# Side-chain swaps in a nanobody against FrhD

The target is the bacterial FrhD protein of coenzyme F420-reducing hydrogenase.

Target sequence: MANGFSGYESKTVVVLGIGNVLFGDDGFGPEVIEFLQEKYTVPENVVLINAGCSARSILFDILLSEKKPEKIIIIDAFDIGLKPGKIFEINIDEIPENKIDDFSMHQIPTSNLLKELRDASKIEIKIISCQPENIPETVSMGLSGKISNAIPAVCRLVMKEIKKQPVK

Starting nanobody, numbered sequentially along the chain: QVQLQESGGGLVQAGGSLRLSCAVSGIIVGLYSIYWYRQAPGKQRELVAIILSNGDAGYADSAKGRFTISRDNTKNTVYLQMDNLKPEDTAVYYCNARRGTTSYWGQGTQVTVSS

The two are predicted to dock like this:
């Protein structure tokens, strides 16, 4: 038994905030998690995880674990050429495989891993994203105003998704 | 007909190494995710390593740093390199090919690690 403690092994819904807070709007996912933790009360079956740059490791741990969640909600900033601050959901099935491989802007692409979790482990995958304005190449902390202003709306979408009945 | 044949098991002293092979016929191995499981007598089958169709790989905590999964598409074969073996690694090792809901299993190969 690793660590003897895991915040997500007994949870049916795992919410992951993905991104690097050191690089502008790439910190969006983690900032949404912090906002959710600070302003909301989530059901006991839900865990909110500031995954940061460790999303691949966490997702593989879930894939390799015996007890799996029923749903994983991903929060990330992803540049698809929309107006900065625009909130959108990504359907893995509707995105060409090459675009899915570019989906993660963090260290290691996770798109094939998300497909494996959905297809082999029957886990529902929801991806809620925000179009970034600025992701600098050097360390520059802090979300742009348009991205920061999107946080409350994304939190409301996440809470709505948390409350949906799992697919039987 | 799809066949997965594990080989490369055997008896090895603690600290030693083995390389397991999963030779696959009837499917193109690179289109599948390959899972390595092991089962010791009286224990539940446990997952030790995965290689996805794109080559990305992950490991259980018990295997991290000691085991390496790899694939040779020209030989339609997946390997599990096991280094620094311990007596608790003693088990029958199985490969499992998955694509969506489709799953094929090998017959297993015995690994025995003596102290």
């Amino acid at each position: 038994m690793a660590n003897g403690f895991s915040g997500y092994e007994s949870k049916t819904v795992v919410v992951l905030g993905i991104g690097n807070v050191l690089f502008g709007d790439d910190g969006f996912g983690p900032e949404v998690i912090e906002f959710l933790q600070e302003k909301y009360t989530v059901p006991e079956n839900v865990v909110l995880i500031n995954a940061g740059c460790s999303a691949r490791s966490i997702l593989f741990d879930i894939l390799l674990s015996e007890k799996k969640p029923e749903k994983i909600i991903i929060i990330d900033a992803f540049d698809i050429g929309l107006k900065p601050g625009k909130i959108f959901e990504i359907n893995i099935d509707e995105i060409p495989e090459n675009k899915i491989d570019d989906f993660s802007m963090h260290q290691i692409p996770t798109s094939n891993l998300l497909k494996e979790l959905r297809d082999a482990s029957k886990i529902e995958i929801k991806i809620i994203s925000c179009q970034p304005e600025n992701i600098p190449e050097t360390v520059s902390m802090g979300l742009s105003g348009k991205i920061s202003n999107a946080i409350p709306a994304v939190c409301r979408l996440v809470m709505k998704e948390i409350k949906k009945q799992p697919v039987k | 007909q799809v066949q997965l044949q594990e080989s490369g098991g055997g008896l090895v002293q603690a600290g030693g190494s083995l390389r397991l092979s999963c030779a696959v016929s009837g499917i193109i191995v690179g289109l599948y995710s390959i899972y390595w499981y092991r089962q010791a007598p009286g224990k539940q089958r446990e997952l030790v390593a995965i290689i996805l169709s794109n080559g990305d790989a992950g490991y259980a905590d018990s295997a991290k740093g000691r085991f390496t999964i790899s694939r040779d598409n020209t030989k339609n074969t997946v390997y599990l390199q096991m280094d620094n073996l311990k007596p608790e690694d003693t088990a029958v090792y199985y490969c499992n090919a998955r694509r969506g809901t489709t799953s094929y299993w090998g017959q297993g190969t015995q690994v025995t690690v003596s102290s």

All structures and binding effects described here are predicted by computation, and none is measured in a laboratory.

## 1. L52K and G100K

If L52K and G100K are made together, the nanobody is predicted to bind worse than the starting design, which serves as the reference.

Leu52, in the binder's CDR2 loop, nestles against target Phe60, Asn112, Leu113 and Glu116, while Gly100 in CDR3 only grazes target Asp119. The candidate cannot be placed reliably on the target, so its new contacts are unknown. A charge beside the hydrophobic Phe60 and Leu113 is plausibly costly, but either lysine could be responsible. Neither is kept.

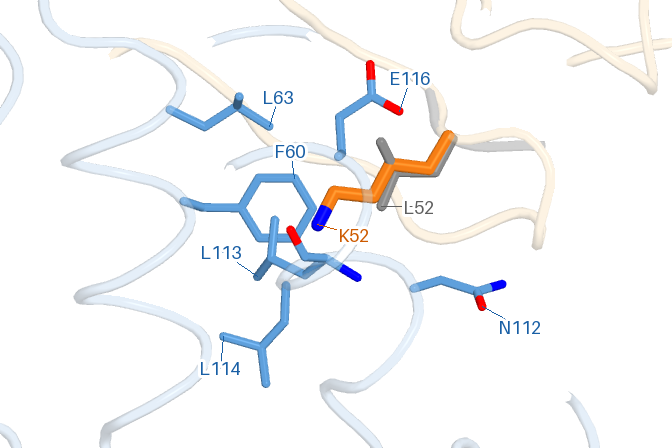
L52K laid onto the reference pose, with the old side chain gray, the new one orange, and target Phe60, Leu63, Asn112, Leu113, Leu114 and Glu116 blue. In every panel, a dashed line is a polar contact in that particular model; the text follows the consensus of the predictions, so the two can differ.

## 2. V29S

What V29S does to predicted binding is strengthen it greatly, and this candidate becomes the reference.

Neither valine nor serine at this CDR1 position keeps a lasting contact with the target, so the contacts do not explain the gain. A small polar side chain may suit the loop's shape or its exposure to water better than a hydrophobic one.

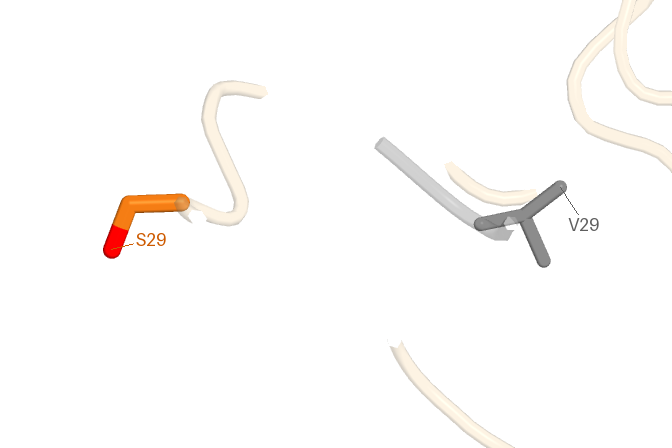
V29S, with the old binder laid onto the new pose and no target residue near enough to draw.

## 3. N54F and Y59F

The computed binding outlook for N54F with Y59F is strongly negative, and the reference stands.

Both swaps lie in CDR2. Binder Asn54 rests against target Asn112, whereas Phe54 lies against target Glu97 and Ile100, and binder Ser53 picks up a hydrogen bond to Asn112. Binder residue 59 only brushes target Leu64, with or without its hydroxyl. A large ring may fit poorly beside the polar Asn112, although this pair cannot show which swap does the damage.

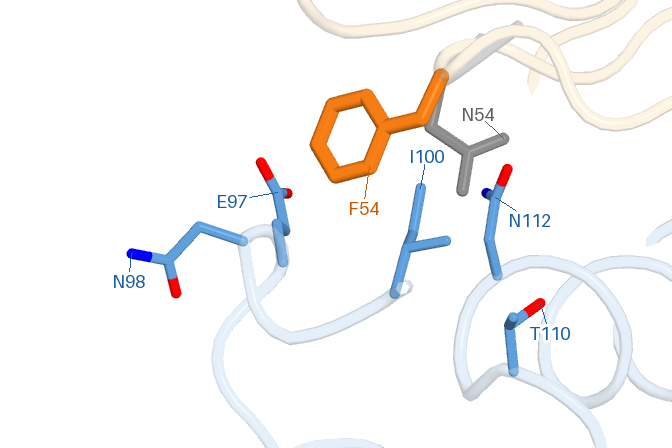
N54F among target Glu97, Asn98, Ile100, Thr110 and Asn112.

## 4. G100Y

The modelled interaction between the target and the G100Y candidate suffers badly, so glycine stays.

In the reference, CDR3 Gly100 skims target Asp119 and Ala120. With tyrosine there, no dependable bound arrangement emerges. Both candidates that put a large side chain here lose ground, which suggests that space is tight or that the loop needs glycine's backbone freedom.

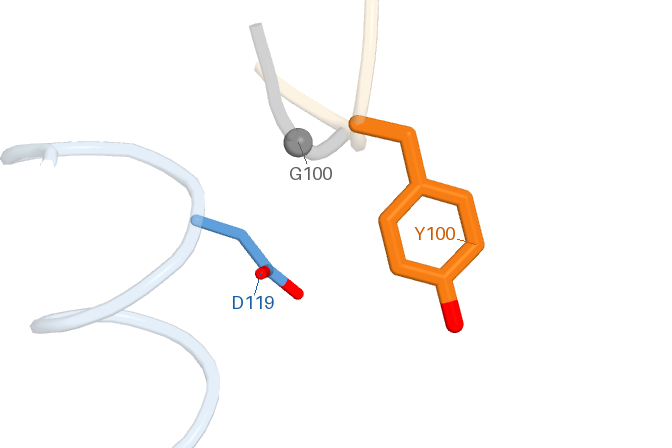
G100Y laid onto the reference pose beside target Asp119.

## 5. Y35N

Following Y35N, predicted affinity falls sharply relative to the reference, and the swap is dropped.

Tyr35 in CDR1 lies against target Glu116 and hydrogen-bonds to it. Asparagine can also donate a hydrogen bond, but it is much shorter and probably cannot span the same gap. That remains an inference, because the candidate's position on the target is uncertain.

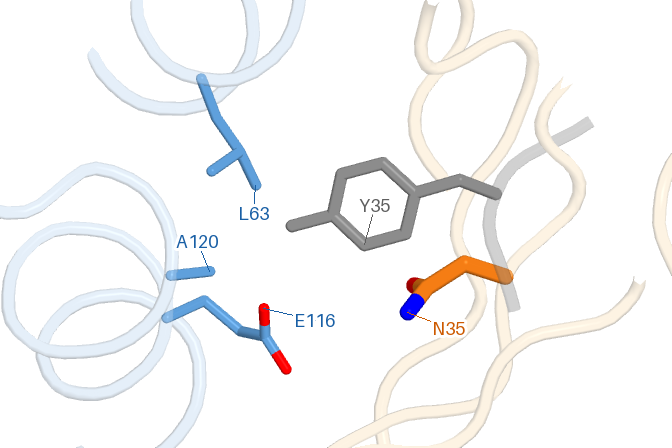
Y35N with target Leu63, Glu116 and Ala120.

## 6. R98D

If R98D is made, the nanobody is expected to bind worse, so arginine is retained.

Arg98 in CDR3 makes only glancing contact with target Glu116 and Ala120, and aspartate does the same. Contacts alone therefore give no reason for the loss. Charge acts over a longer range, however, and arginine may be useful near a target helix that carries the acidic Glu116 and Asp119.

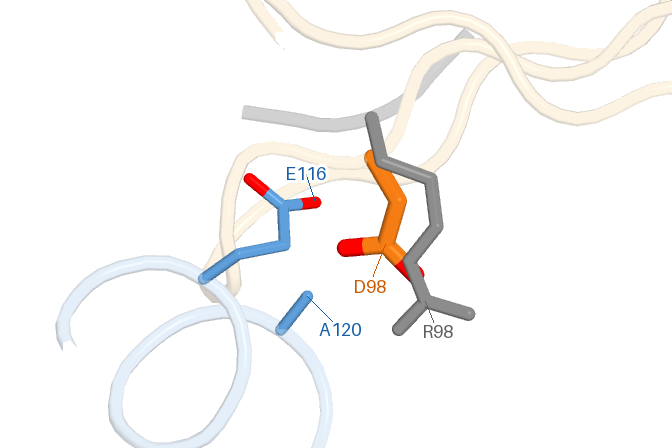
R98D beside target Glu116 and Ala120.

## 7. N54T

The predicted effect of N54T is to weaken binding greatly, and the reference is unchanged.

Binder Asn54 sits against target Asn112, while the threonine candidate has no trustworthy placement from which to read contacts. Threonine is polar and close to asparagine in size, so polarity alone seems insufficient here. Its branch next to the backbone may disturb the local shape of CDR2.

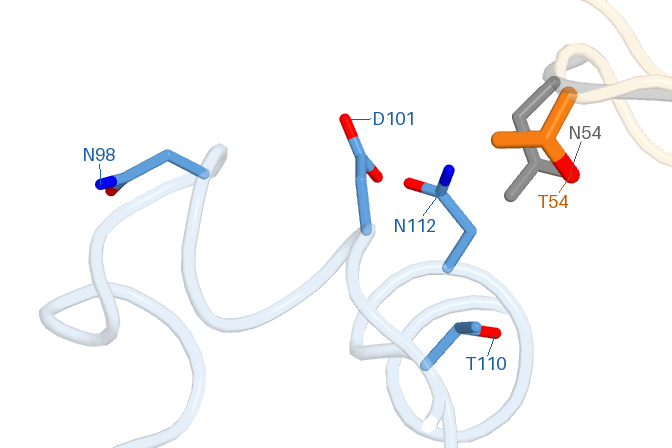
N54T among target Asn98, Asp101, Thr110 and Asn112.

## 8. G58A

For G58A, the modelled binding outlook is negative, and the swap is left behind.

Gly58 in CDR2 hardly reaches target Phe60 and Leu64, and alanine's methyl group settles against both. Binder Ser53 also gains a hydrogen bond to target Asn112, and binder Arg98 closes on target Ala120. However, the backbone hydrogen bond from binder Ala57 to target Arg56 disappears. The methyl may push this stretch of backbone out of position, at a cost that the added contacts do not repay.

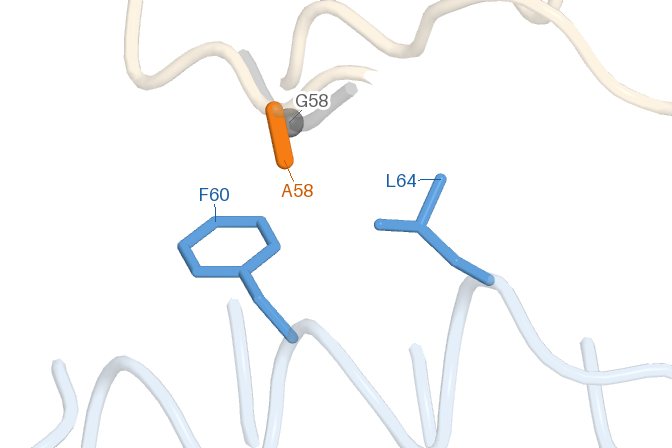
G58A beside target Phe60 and Leu64.

## 9. N54V

The computed interaction between the target and the N54V candidate suffers, so valine is not adopted.

Binder Val54 still leans on target Asn112, as asparagine does, but it offers only hydrocarbon to a polar amide. It also branches next to the backbone, like threonine. The two results together suggest that this shape is a poor match for the position.

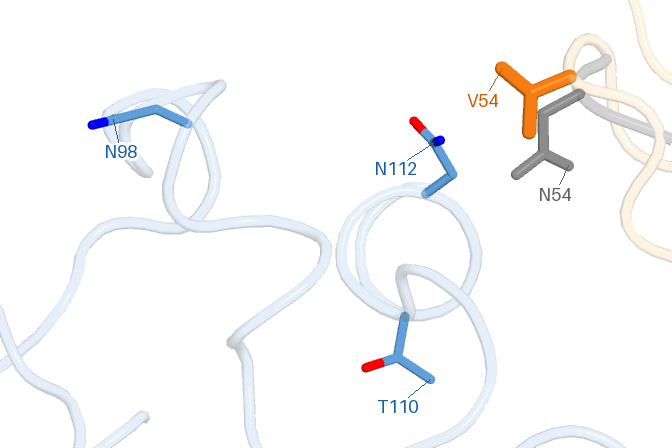
N54V with target Asn98, Thr110 and Asn112.

## 10. Y35K

Predicted affinity following Y35K is roughly maintained, and the reference keeps its tyrosine.

Binder Lys35 stays against target Glu116 and replaces the hydrogen bond with a salt bridge. The nanobody also shifts, bringing its Tyr32 against target Asn112, Lys115 and Glu116. In exchange, binder Ile50 leaves target Leu64, and binder Leu52 leaves target Asn112 and Glu116.

These gains and losses appear to cancel. Read alongside Y35N, the result suggests that position 35 needs a side chain long enough to carry a hydrogen-bond donor or positive charge to Glu116.

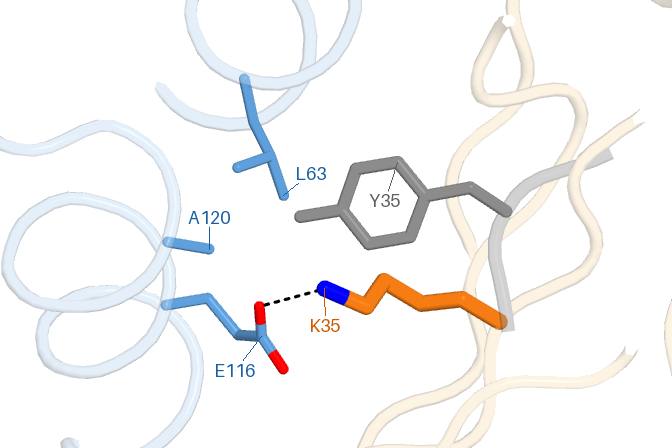
Y35K with target Leu63, Glu116 and Ala120.

## 11. N54D

If N54D is made, the nanobody is predicted to bind better, and the swap joins V29S in the new reference.

Binder Asp54 preserves the close fit against target Asn112 and adds a hydrogen bond to it. Aspartate has nearly the shape of asparagine, but both of its terminal oxygens can accept hydrogen bonds. The likely lesson is to keep the shape and tune the chemistry, since phenylalanine, threonine and valine all alter the shape at this site.

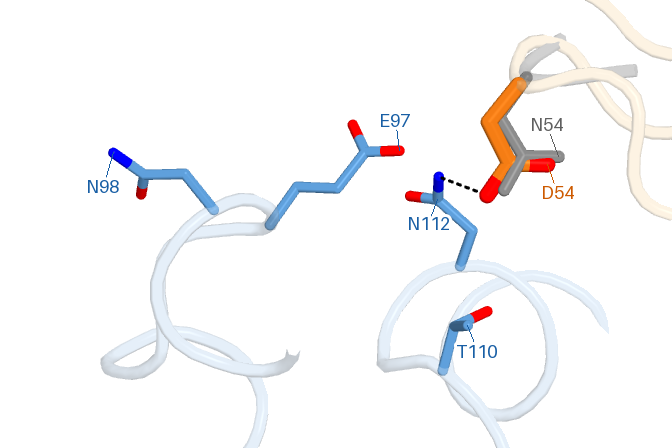
N54D among target Glu97, Asn98, Thr110 and Asn112.

## 12. S103A

What S103A does to computed binding is leave it about as it is, and the reference stays.

Neither serine nor alanine at this CDR3 position engages the target consistently. Removing a hydroxyl that has no partner across the interface seems to matter little.

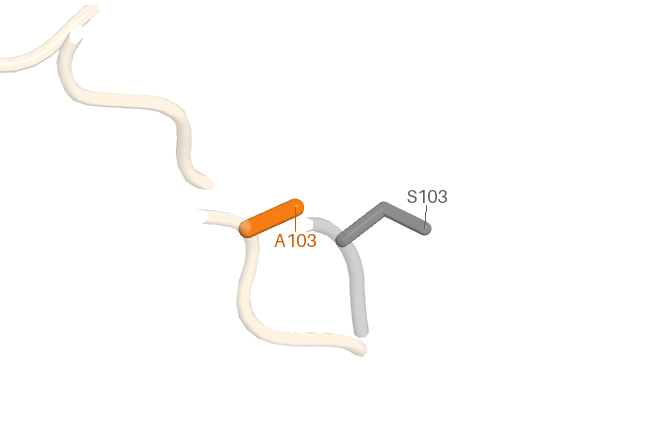
S103A, with no target residue close enough to show.

## 13. I28P

The predicted binding outlook for I28P is about neutral, so the swap is not carried forward.

Residue 28 in CDR1 has no persistent target contact as either isoleucine or proline. Elsewhere, binder Arg98 gains a hydrogen bond to the backbone of target Ala120, and binder Thr101 comes to rest on target Asp119. Extra contacts in a model evidently need not add up to a better design.

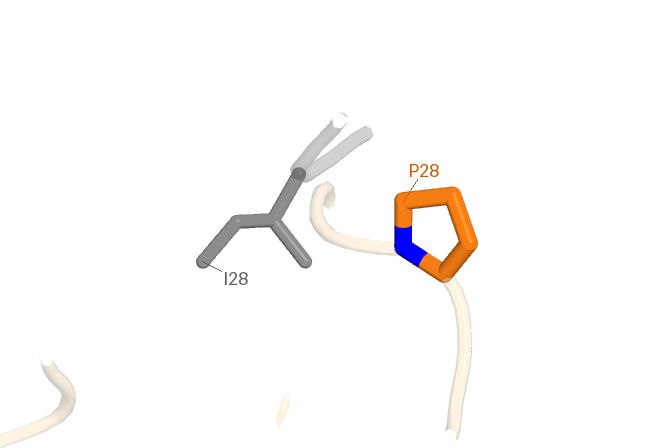
I28P, with the old binder laid onto the new pose and no target residue within drawing range.

## 14. L31D and S103A

With L31D and S103A together, the modelled interaction benefits, and both swaps enter the reference.

Neither position 31 in CDR1 nor position 103 in CDR3 holds a stable target contact, before or after. S103A alone changes little, which points to L31D or to the combination. Binder Thr101 now meets target Asp119, but that contact also appears with I28P and brings no clear gain there, so the cause is unresolved. As with V29S, a polar residue replaces a hydrophobic one in CDR1 and may act indirectly through the loop.

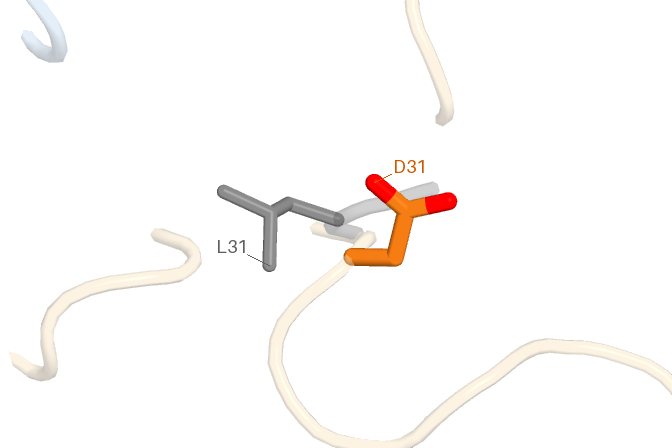
L31D, with no target residue near enough to appear.

## 15. A57K

Following A57K, predicted affinity decreases from that of the updated reference, and alanine stays.

Binder residue 57 in CDR2 hydrogen-bonds to target Arg56 through its backbone, and the bond survives the swap. Lysine finds no new partner. Its positive charge may be unwelcome near that arginine, although the contacts themselves show no loss.

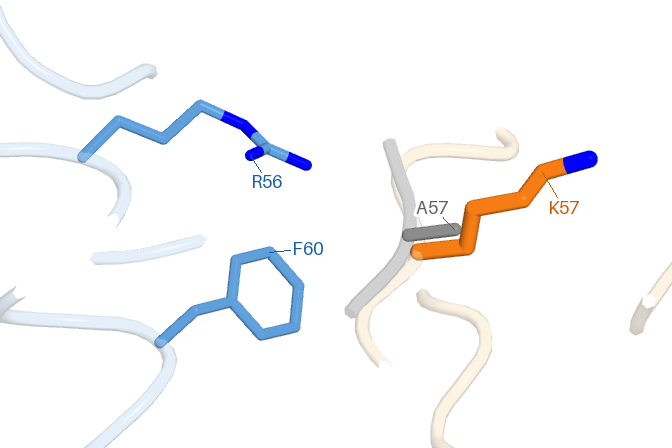
A57K beside target Arg56 and Phe60.

## 16. R98Q

If R98Q is made, the nanobody is expected to bind far worse, and the swap is discarded.

Binder Arg98 lightly touches target Glu116 and Ala120, whereas Gln98 sits more firmly on Ala120 alone. Both replacements tried here remove a positive charge, consistent with an attraction to the acidic helix. Charge may not be the whole story, since neutral glutamine brings a larger drop than aspartate, though against a different reference.

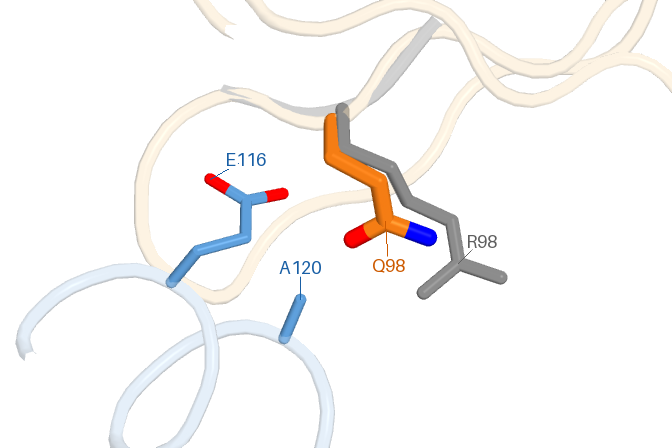
R98Q beside target Glu116 and Ala120.

## 17. D54N and G58A

What D54N and G58A together do to predicted binding is weaken it, and the reference holds.

Returning binder residue 54 to asparagine keeps the contact with target Asn112 but gives up the hydrogen bond. Binder Ala58 again presses on target Phe60 and Leu64, and binder Ala57 again loses its backbone bond to target Arg56. Binder Asp56 also slips off Phe60. The earlier single swaps favor aspartate at 54 and glycine at 58, so both changes probably contribute.

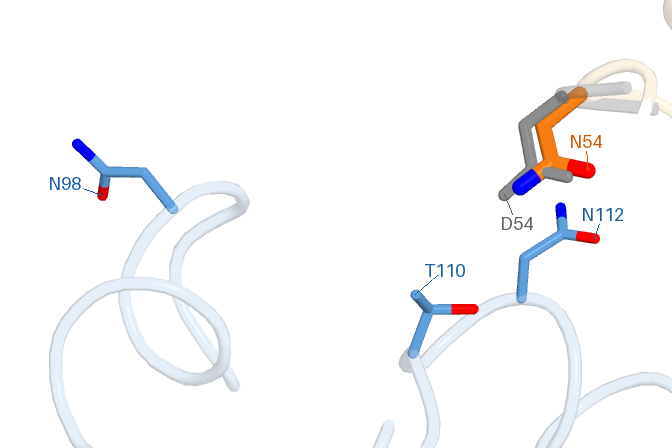
D54N with target Asn98, Thr110 and Asn112.

## The resulting design

The best design is candidate 14, which carries V29S, L31D, N54D and S103A. It is predicted to bind far better than the starting nanobody, and its interface is modelled with confidence.

Final sequence: QVQLQESGGGLVQAGGSLRLSCAVSGIISGDYSIYWYRQAPGKQRELVAIILSDGDAGYADSAKGRFTISRDNTKNTVYLQMDNLKPEDTAVYYCNARRGTTAYWGQGTQVTVSS

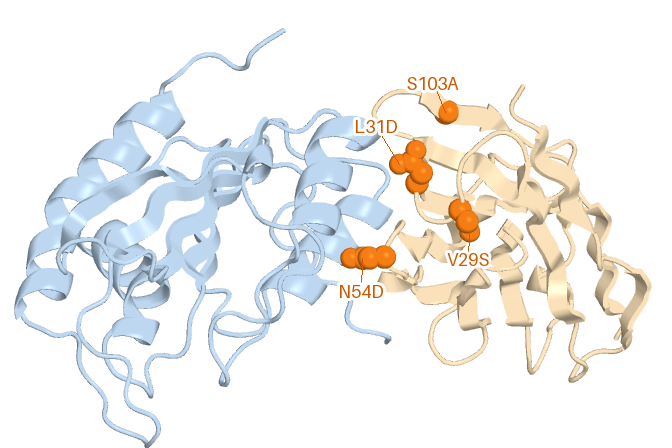
The whole final complex, with the target pale blue, the binder pale orange and the side chains that differ from the start as orange spheres.

## What FrhD wants from a binder

The predictions favor hydrophobic side chains over the target's helical patch of Phe60, Leu63, Leu64 and Leu113. Binder Leu47, Ile50 and Leu52 supply them. Polar contacts lie alongside: binder Ser33 and Tyr35 hydrogen-bond to target Glu116, binder Asp54 hydrogen-bonds to target Asn112, and target Arg56 takes a salt bridge from binder Asp56 and a backbone hydrogen bond from binder Ala57. In CDR3, Thr101 rests on target Asp119.

Among the binder positions varied, the models prefer a long donor such as tyrosine or lysine at 35, aspartate at 54, arginine at 98 and glycine at 58 and 100. They also favor small polar residues at 29 and probably 31, even without direct target contact.

The predictions argue against a short side chain at 35, threonine or valine at 54, lysine at 57, added bulk at 58 or 100, and the loss of Arg98. Lysine at 52 and phenylalanine at 54 also look unfavorable, though each appears only in a paired swap.